The target was a bacteriophage protein.

Target sequence: MLNLKAVTAGLATVAALISAPSAHADRVDDYVAAYGQDAICPVLDEYPTNAGILGIVNHLVDSEGFTSYSAGLVIAHSVILFCPKHVSVLRKFADTYNGTRSV

Starting antibody Fv, numbered sequentially along its heavy (H:) and light (L:) chains: VH: EVKLVESGGGLVAPGGSLKLSCAASGFDFDIYLMSWVRQTPEKRLEWVAYIFPDGGTIYYPDTVKGRFTISRDNAKNTLYLQMSSLKSEDTAIYYCIRGVRSDTYWGQGTTLTVSS VL: DVLMTQTPLSLPVSLGDQASISCRSSQTLLYGNGNTFLEWYLQKPGQSPKLLIYRVSNLQSGVPDRFSGSGSGTDFTLKISRVEAEDLGVYYCFQFSRKPWTFGGGTKLEIK

Computed backbone of the complex, before any changes:
Amino acid sequence: MLNLKAVTAGLATVAALISAPSAHADRVDDYVAAYGQDAICPVLDEYPTNAGILGIVNHLVDSEGFTSYSAGLVIAHSVILFCPKHVSVLRKFADTYNGTRSV
Amino acid sequence: EVKLVESGGGLVAPGGSLKLSCAASGFDFDIYLMSWVRQTPEKRLEWVAYIFPDGGTIYYPDTVKGRFTISRDNAKNTLYLQMSSLKSEDTAIYYCIRGVRSDTYWGQGTTLTVSS
Amino acid sequence: DVLMTQTPLSLPVSLGDQASISCRSSQTLLYGNGNTFLEWYLQKPGQSPKLLIYRVSNLQSGVPDRFSGSGSGTDFTLKISRVEAEDLGVYYCFQFSRKPWTFGGGTKLEIK
Repeated sequence: MLNLKAVTAGLATVAALISAPSAHADRVDDYVAAYGQDAICPVLDEYPTNAGILGIVNHLVDSEGFTSYSAGLVIAHSVILFCPKHVSVLRKFADTYNGTRSV
Repeated sequence: EVKLVESGGGLVAPGGSLKLSCAASGFDFDIYLMSWVRQTPEKRLEWVAYIFPDGGTIYYPDTVKGRFTISRDNAKNTLYLQMSSLKSEDTAIYYCIRGVRSDTYWGQGTTLTVSS
Repeated sequence: DVLMTQTPLSLPVSLGDQASISCRSSQTLLYGNGNTFLEWYLQKPGQSPKLLIYRVSNLQSGVPDRFSGSGSGTDFTLKISRVEAEDLGVYYCFQFSRKPWTFGGGTKLEIK
């Protein structure tokens, strides 16, 4: 099951609340460079919604083996670098799940 | 209209310090990656630092790491570059940059001269 | 660091000529999906650099179609089919596929 708090913590980079140093920067950076512009941004262009974000997260976790936190970082860095118009969608997603205790 | 205006350049002795500012307007500053790029008298361009919207995700190349500090104040729409232990090699025009690729905007630049 | 080598350093032309500028990277800029974050900038005298081409071959909005970009891997080319006076200045290639993000040394396009 997807850890929405961990996803939200990874996404918080766009909300100017990210302070954690990235010990995993190379893998996240490499994926962002390879797929941020051509895969992640187009999905958000078509689905600028919480469902679009969750779809990307599910792929990154299930198919690419990222943690929920690193999946959030991949999405945040991709949006900041290549499609900053989607920052608002990431902020809305983070606000939706910020303060969520458990489901 | 996107506008980036750098200030704070000047003449400084080697070993000195100086803080550059970049005032931004005409766009939502707090969602963009911001950078400093410098152009030496020899016309070489060097990416000096970048900072993510969170103010905490930062990158420096080795040439300036430990001497320069990039920061931002999203409430004031202002980007900063604090420079210390200045060397003659730091003499350049310093440009404030919004974003990367097709969404990139460059300011007009402010000149730092490091000379005895 | 990825070293970006531009040739020639100076390119004298007559107006109306074709111009070709080369940029070579010390490492491949190609990612597994075919993505290459290679850009071309023009700096006219007294101005800041302006983006011409992004992702190897895509023209920035407002850039005339006499400009074209090509290449892959480590070898990239900017071409101008018919040079006009407004095209004169210094051309830079730039990569942000790998950190640190690096520029080429520049190519000055000037009148013979």

All structures and binding effects described here are model predictions, and experiments might show otherwise.

The first candidate, bearing H:R101L and L:Y31W, was predicted to engage the target less tightly than the starting design. In that design, H:R101 in CDR-H3 packed against target Q37 and hydrogen-bonded to the backbone of target F82, while L:Y31 in CDR-L1 rested on target A33 and A34. The candidate could not be placed reliably on the target. Leucine cannot form a side-chain hydrogen bond and tryptophan needs more room than tyrosine, so either mutation may have been responsible.

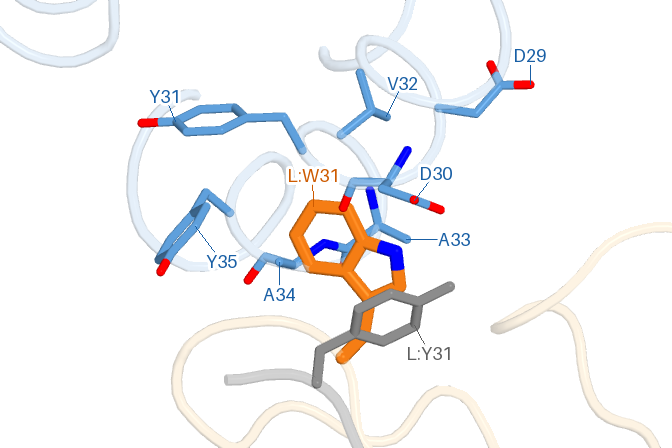
L:Y31W near target D30, A33 and A34, with the candidate laid onto the earlier design's pose, the old side chain in gray, the new one in orange and target residues in blue. Only one of the repeated predictions is pictured each time, with dashes for its possible hydrogen bonds; the discussion ignores those that don't recur across predictions.

According to the structural model, L:R55I decreased binding. The arginine, in CDR-L2, had packed against Q37 and formed a salt bridge with D38, both in a target loop. No dependable binding geometry emerged for the candidate, but a short, uncharged isoleucine would plausibly leave D38 without its charge partner. The starting design remained the current lead.

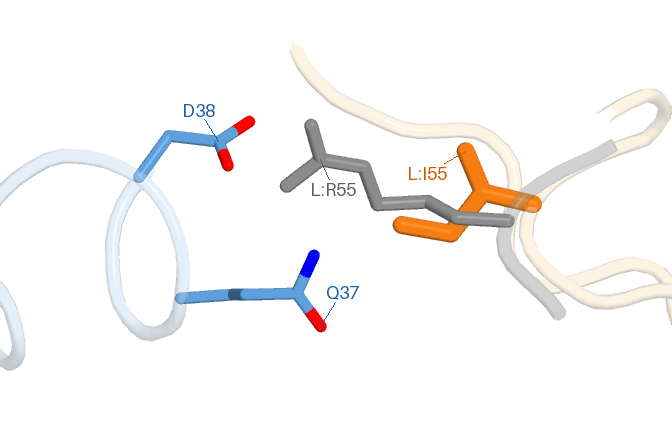
L:R55I beside target Q37 and D38.

Given H:R101Y, the next candidate was expected to surpass the current lead in binding by a wide margin. Tyrosine gave up the hydrogen bond to the target F82 backbone, but it packed against both F82 and Q37 and hydrogen-bonded to the latter. Nearby, L:N35 gained a hydrogen bond to the backbone of target A33, and L:R55 switched from packing on Q37 to hydrogen-bonding with it. An aromatic ring with a polar tip appeared well suited to a site between a phenylalanine and a glutamine. This candidate became the current lead.

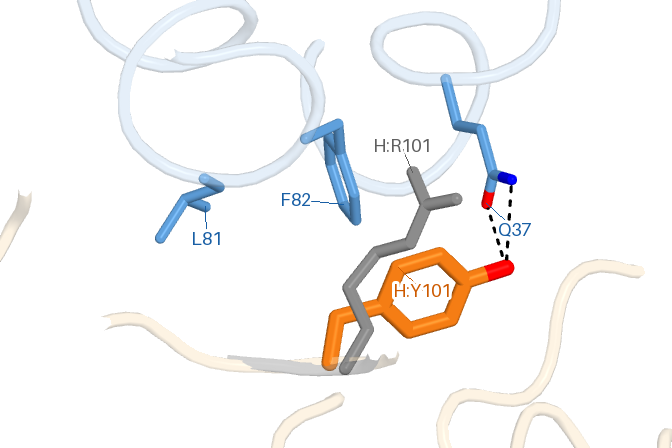
H:R101Y among target Q37, L81 and F82.

The binder bearing H:G56S and L:K99F was predicted to engage the target about as tightly as the current lead. In CDR-H2, the glycine had only grazed target T13 and V14, whereas serine hydrogen-bonded to the backbone of target A12. In CDR-L3, phenylalanine replaced the lysine's salt bridge to target D29 with packing on target S19. H:T57 also traded a hydrogen bond to the T13 backbone for packing on V14, and L:N33 lost its packing on target Y35. Gains and losses may have cancelled, and neither mutation was kept.

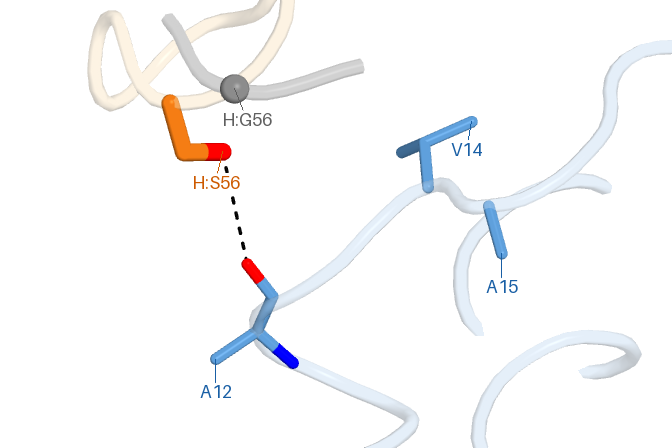
H:G56S near target A12, V14 and A15.

In the model, H:F52H together with L:N35W sharply decreased binding. H:F52 in CDR-H2 had packed on target H77 and I80, and L:N35 in CDR-L1 had hydrogen-bonded to target D38 and to the backbone of A33 and A34. The candidate's placement was too uncertain to assign contacts. Histidine offers a smaller, more polar face to I80, and tryptophan is unlikely to fit the asparagine's network. Their effects could not be separated, and both were discarded.

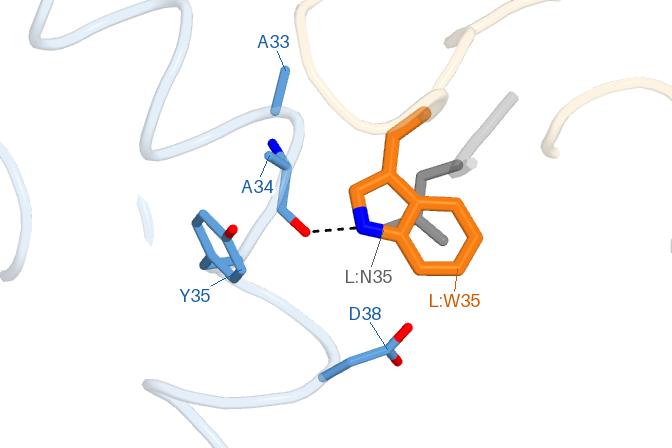
L:N35W beside target A33, A34, Y35 and D38.

With L:Y31V, the candidate was expected to bind better than the current lead. The tyrosine had packed on target D30 and A33, while valine retained only the A33 contact. Its neighbor L:N33 gained a hydrogen bond to target D38. A compact hydrophobic side chain may have let CDR-L1 settle more comfortably against this alanine-bearing helix. The mutation was carried forward alongside H:R101Y.

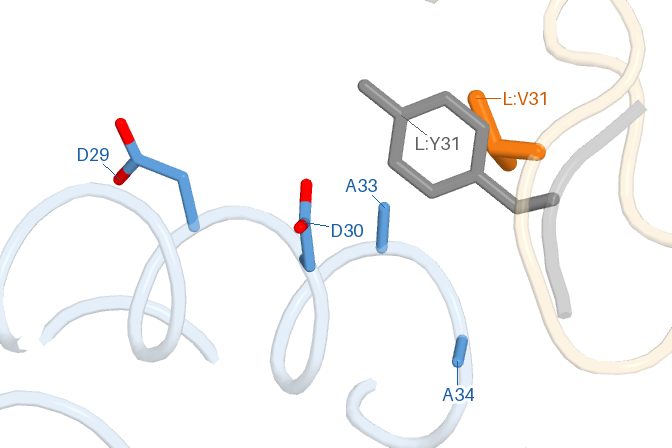
L:Y31V facing target D29, D30, A33 and A34.

The candidate bearing L:N33K was predicted to hold the target less tightly than the current lead. The asparagine had packed on target A34 and Y35 and hydrogen-bonded to D38 and the A34 backbone. Lysine merely brushed A34 and Y35, and it formed no salt bridge despite the nearby aspartate. H:T57 also lost its packing on target T13. The reach and geometry of the short amide seemed to matter more than added positive charge, and the asparagine was retained.

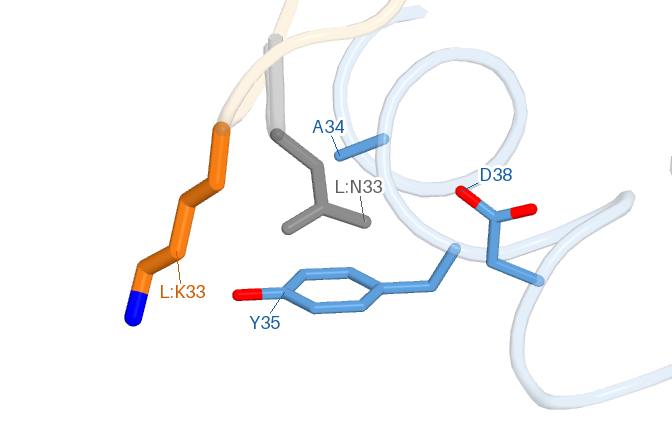
L:N33K near target A34, Y35 and D38.

According to the model, H:Y101L weakened binding. Tyrosine had packed on both Q37 and F82 of the target, but leucine reached only F82. L:R55 resumed packing on Q37, while L:F96 lost contact with F82 and H:T57 with T13. Hydrophobicity alone was apparently not enough at a position where the broader ring spanned the target's loop and helix. Tyrosine stayed in the current lead.

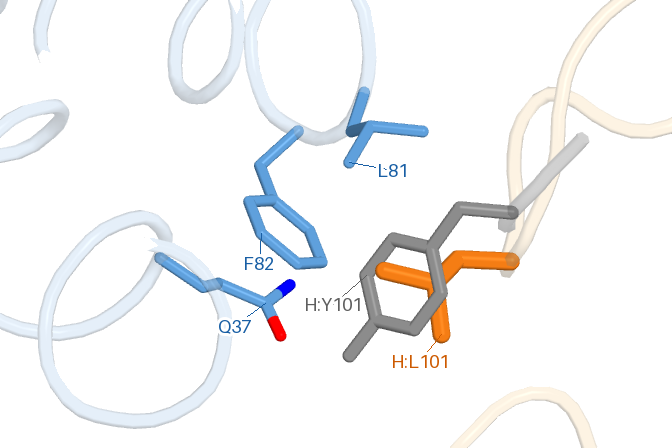
H:Y101L among target Q37, L81 and F82.

Given L:N35Y, the candidate was expected to fall far short of the current lead in binding. Tyrosine still hydrogen-bonded to target D38 and also packed against it, but the asparagine's bonds to the backbone of A33 and A34 disappeared. L:N33 lost its own bond to D38 as well. Together with the earlier tryptophan candidate, this suggested that a bulky ring could not replace a small amide able to reach the backbone at the end of the helix. The mutation was rejected.

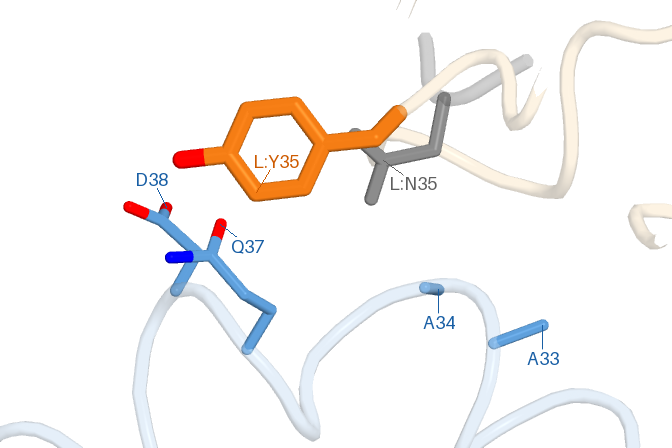
L:N35Y beside target A33, A34, Q37 and D38.

The binder bearing H:D30Y and H:I31L, both in CDR-H1, was predicted to engage the target much less tightly than the current lead. H:D30 had formed a salt bridge and a backbone hydrogen bond with target R91, whereas tyrosine only packed against that arginine. Leucine rested on target V87 as isoleucine had, and the contact between H:T57 and target T13 was lost. The missing polar bonds, the ring's bulk or the altered branching at H:31 could each have contributed. Neither mutation was kept.

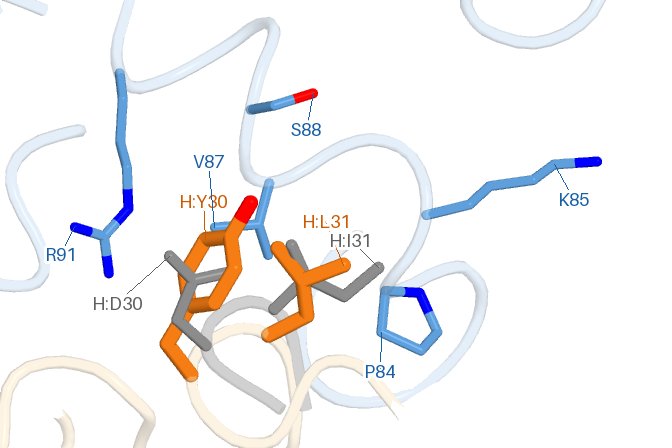
H:I31L and H:D30Y near target P84, V87 and R91.

In the structural model, L:S97T left binding essentially unaffected. Neither serine nor threonine at this CDR-L3 position made lasting contact with the target, consistent with a conservative change outside the contact surface. H:T57 again lost its packing on target T13, which suggested that this contact counted for little. The current lead was unchanged.

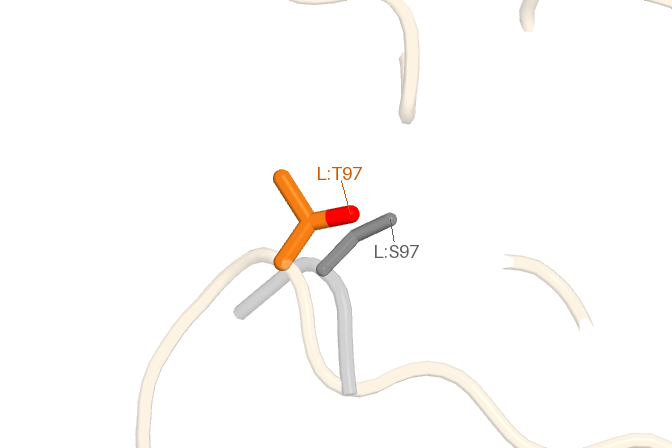
L:S97T, with no target residue close enough to be drawn.

With L:G32L, the candidate was expected to bind less well than the current lead. This CDR-L1 glycine had lain just within reach of target A33 and A34, and leucine made similarly faint contact with target D30 and A34. Meanwhile, L:N33 lost its hydrogen bond to target D38. Glycine permits backbone angles that leucine disfavors, so the mutation may have distorted the loop without adding useful packing. It was not retained.

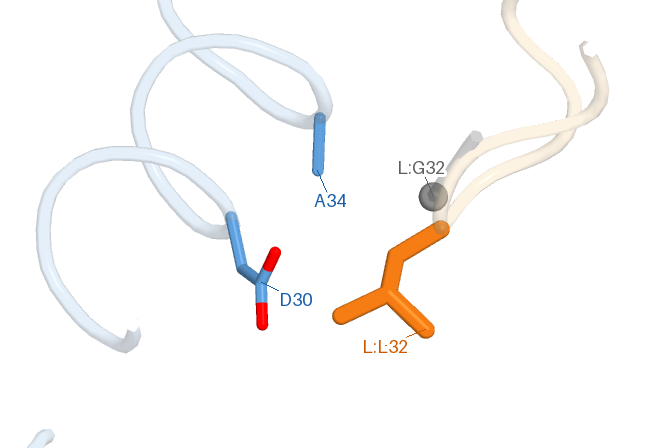
L:G32L near target D30 and A34.

The candidate bearing H:I58Q and L:F96Y was predicted to grip the target far less tightly than the current lead. Position H:58 in CDR-H2 made no persistent target contact with either side chain. In CDR-L3, L:F96 had packed on target F82, but tyrosine scarcely reached it. The bond from L:N33 to target D38 and the packing of H:T57 on target T13 were also lost. The added hydroxyl may have displaced the ring from a nonpolar site, although an indirect effect of H:I58Q could not be excluded. Both mutations were dropped.

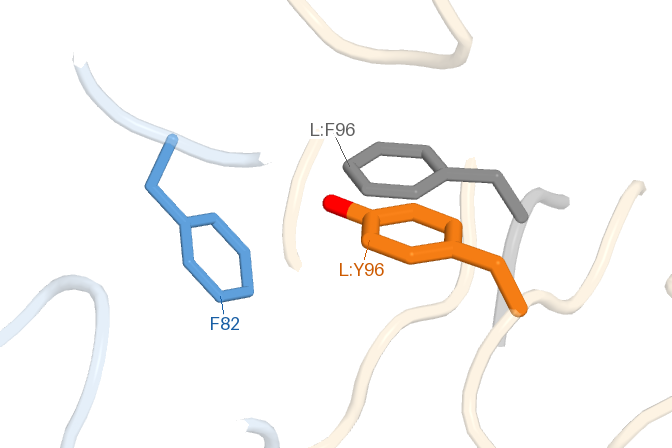
L:F96Y beside target F82.

According to the model, H:D30N made little difference to binding. Asparagine preserved the backbone hydrogen bond to target R91 but gave up the salt bridge, and H:T57 lost contact with target T13. The negative charge thus appeared dispensable. The earlier predicted loss with H:D30Y and H:I31L more likely arose from the missing backbone bond, the larger ring or the leucine. The current lead kept its aspartate.

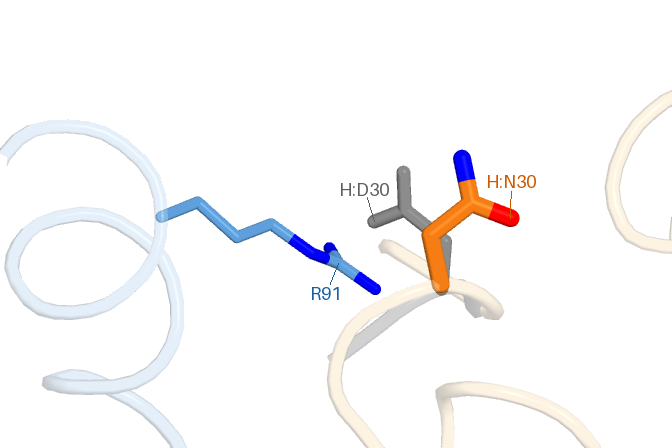
H:D30N beside target R91.

Given H:Y101S and L:N33K, the candidate was expected to fall short of the current lead in binding. Serine made no sustained target contact where tyrosine had packed on Q37 and F82. Lysine lost the asparagine's hydrogen bonds and only skimmed target Y35. H:L33 and H:T57 also lost their packing on target I80 and T13, respectively, and L:N35 lost its bond to the A33 backbone. Because L:N33K alone had already weakened predicted binding, the serine's share was unclear. Neither mutation was adopted.

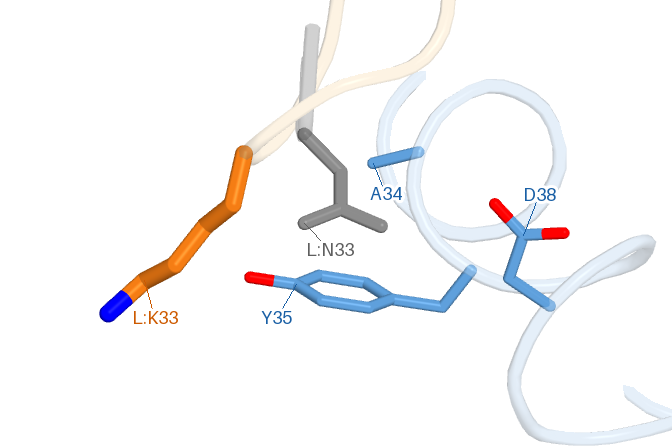
L:N33K near target A34, Y35 and D38.

The binder bearing L:F37N and L:S97T was predicted to engage the target more tightly than the current lead. In CDR-L1, phenylalanine had packed on target A33 and F82, while asparagine touched only F82. L:T97 again made no steady contact. Elsewhere, L:V31 gained packing on target A34, and L:R98 formed a salt bridge with target D30. Against this, L:N33 lost its bond to D38, L:N35 its bond to the A33 backbone and H:T57 its packing on T13. Since L:S97T alone had been neutral, the gain probably came from L:F37N or from the pairing. The smaller side chain may have let the light-chain loops reseat, though the mixed contact changes did not fully explain the result. Both mutations were carried forward.

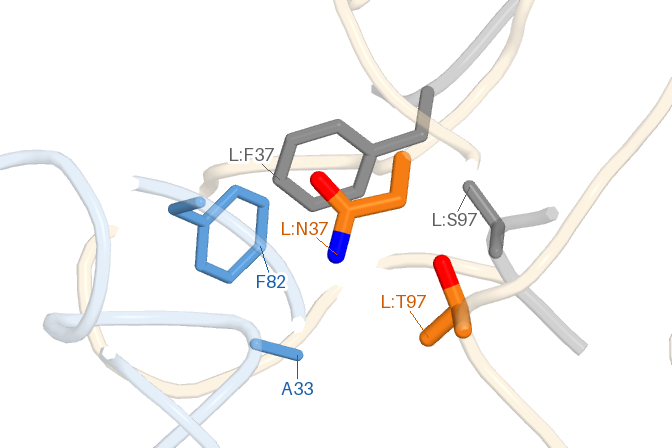
L:F37N and L:S97T, with target A33 and F82.

The best design overall therefore carried H:R101Y, L:Y31V, L:F37N and L:S97T. Its interface was modelled with confidence, and it was predicted to bind far better than the starting design.

Final sequence: VH: EVKLVESGGGLVAPGGSLKLSCAASGFDFDIYLMSWVRQTPEKRLEWVAYIFPDGGTIYYPDTVKGRFTISRDNAKNTLYLQMSSLKSEDTAIYYCIRGVYSDTYWGQGTTLTVSS VL: DVLMTQTPLSLPVSLGDQASISCRSSQTLLVGNGNTNLEWYLQKPGQSPKLLIYRVSNLQSGVPDRFSGSGSGTDFTLKISRVEAEDLGVYYCFQFTRKPWTFGGGTKLEIK

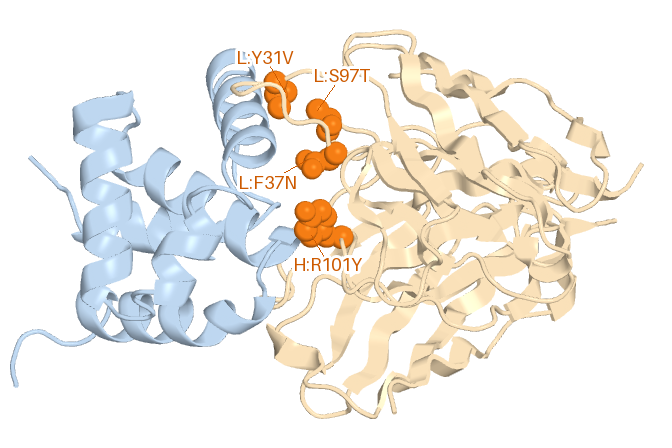
The final complex, with the target in pale blue, the binder in pale orange and side chains that differ from the start as orange spheres.

Taken together, the predictions favored nonpolar and aromatic packing along the target's helical surface from H77 to V87. Tyrosine at H:101, spanning target Q37 and F82, outperformed both arginine and leucine. It was accompanied by L:F96 on F82, L:W101 on L81, H:F52, H:L33 and H:P53 on I80, and H:I31 and H:Y32 around P84 and V87, although none of these was mutated on its own.

Along target A33 to D38, the predictions favored compact side chains: valine at L:31, glycine at L:32, asparagines at L:33 and L:35 to hydrogen-bond with the target backbone and D38, and probably asparagine at L:37. Arginine at L:55 was preferred over isoleucine as a partner for D38. L:K99 and L:R98 paired with target D29 and D30, though their value was not isolated, and either aspartate or asparagine served at H:30 opposite target R91. The changes to avoid, on these predictions, were bulkier or longer side chains at L:32, L:33 and L:35, loss of the arginine at L:55 or the ring at H:101 and, less certainly, tyrosine at H:30 or more polar rings at H:52 and L:96.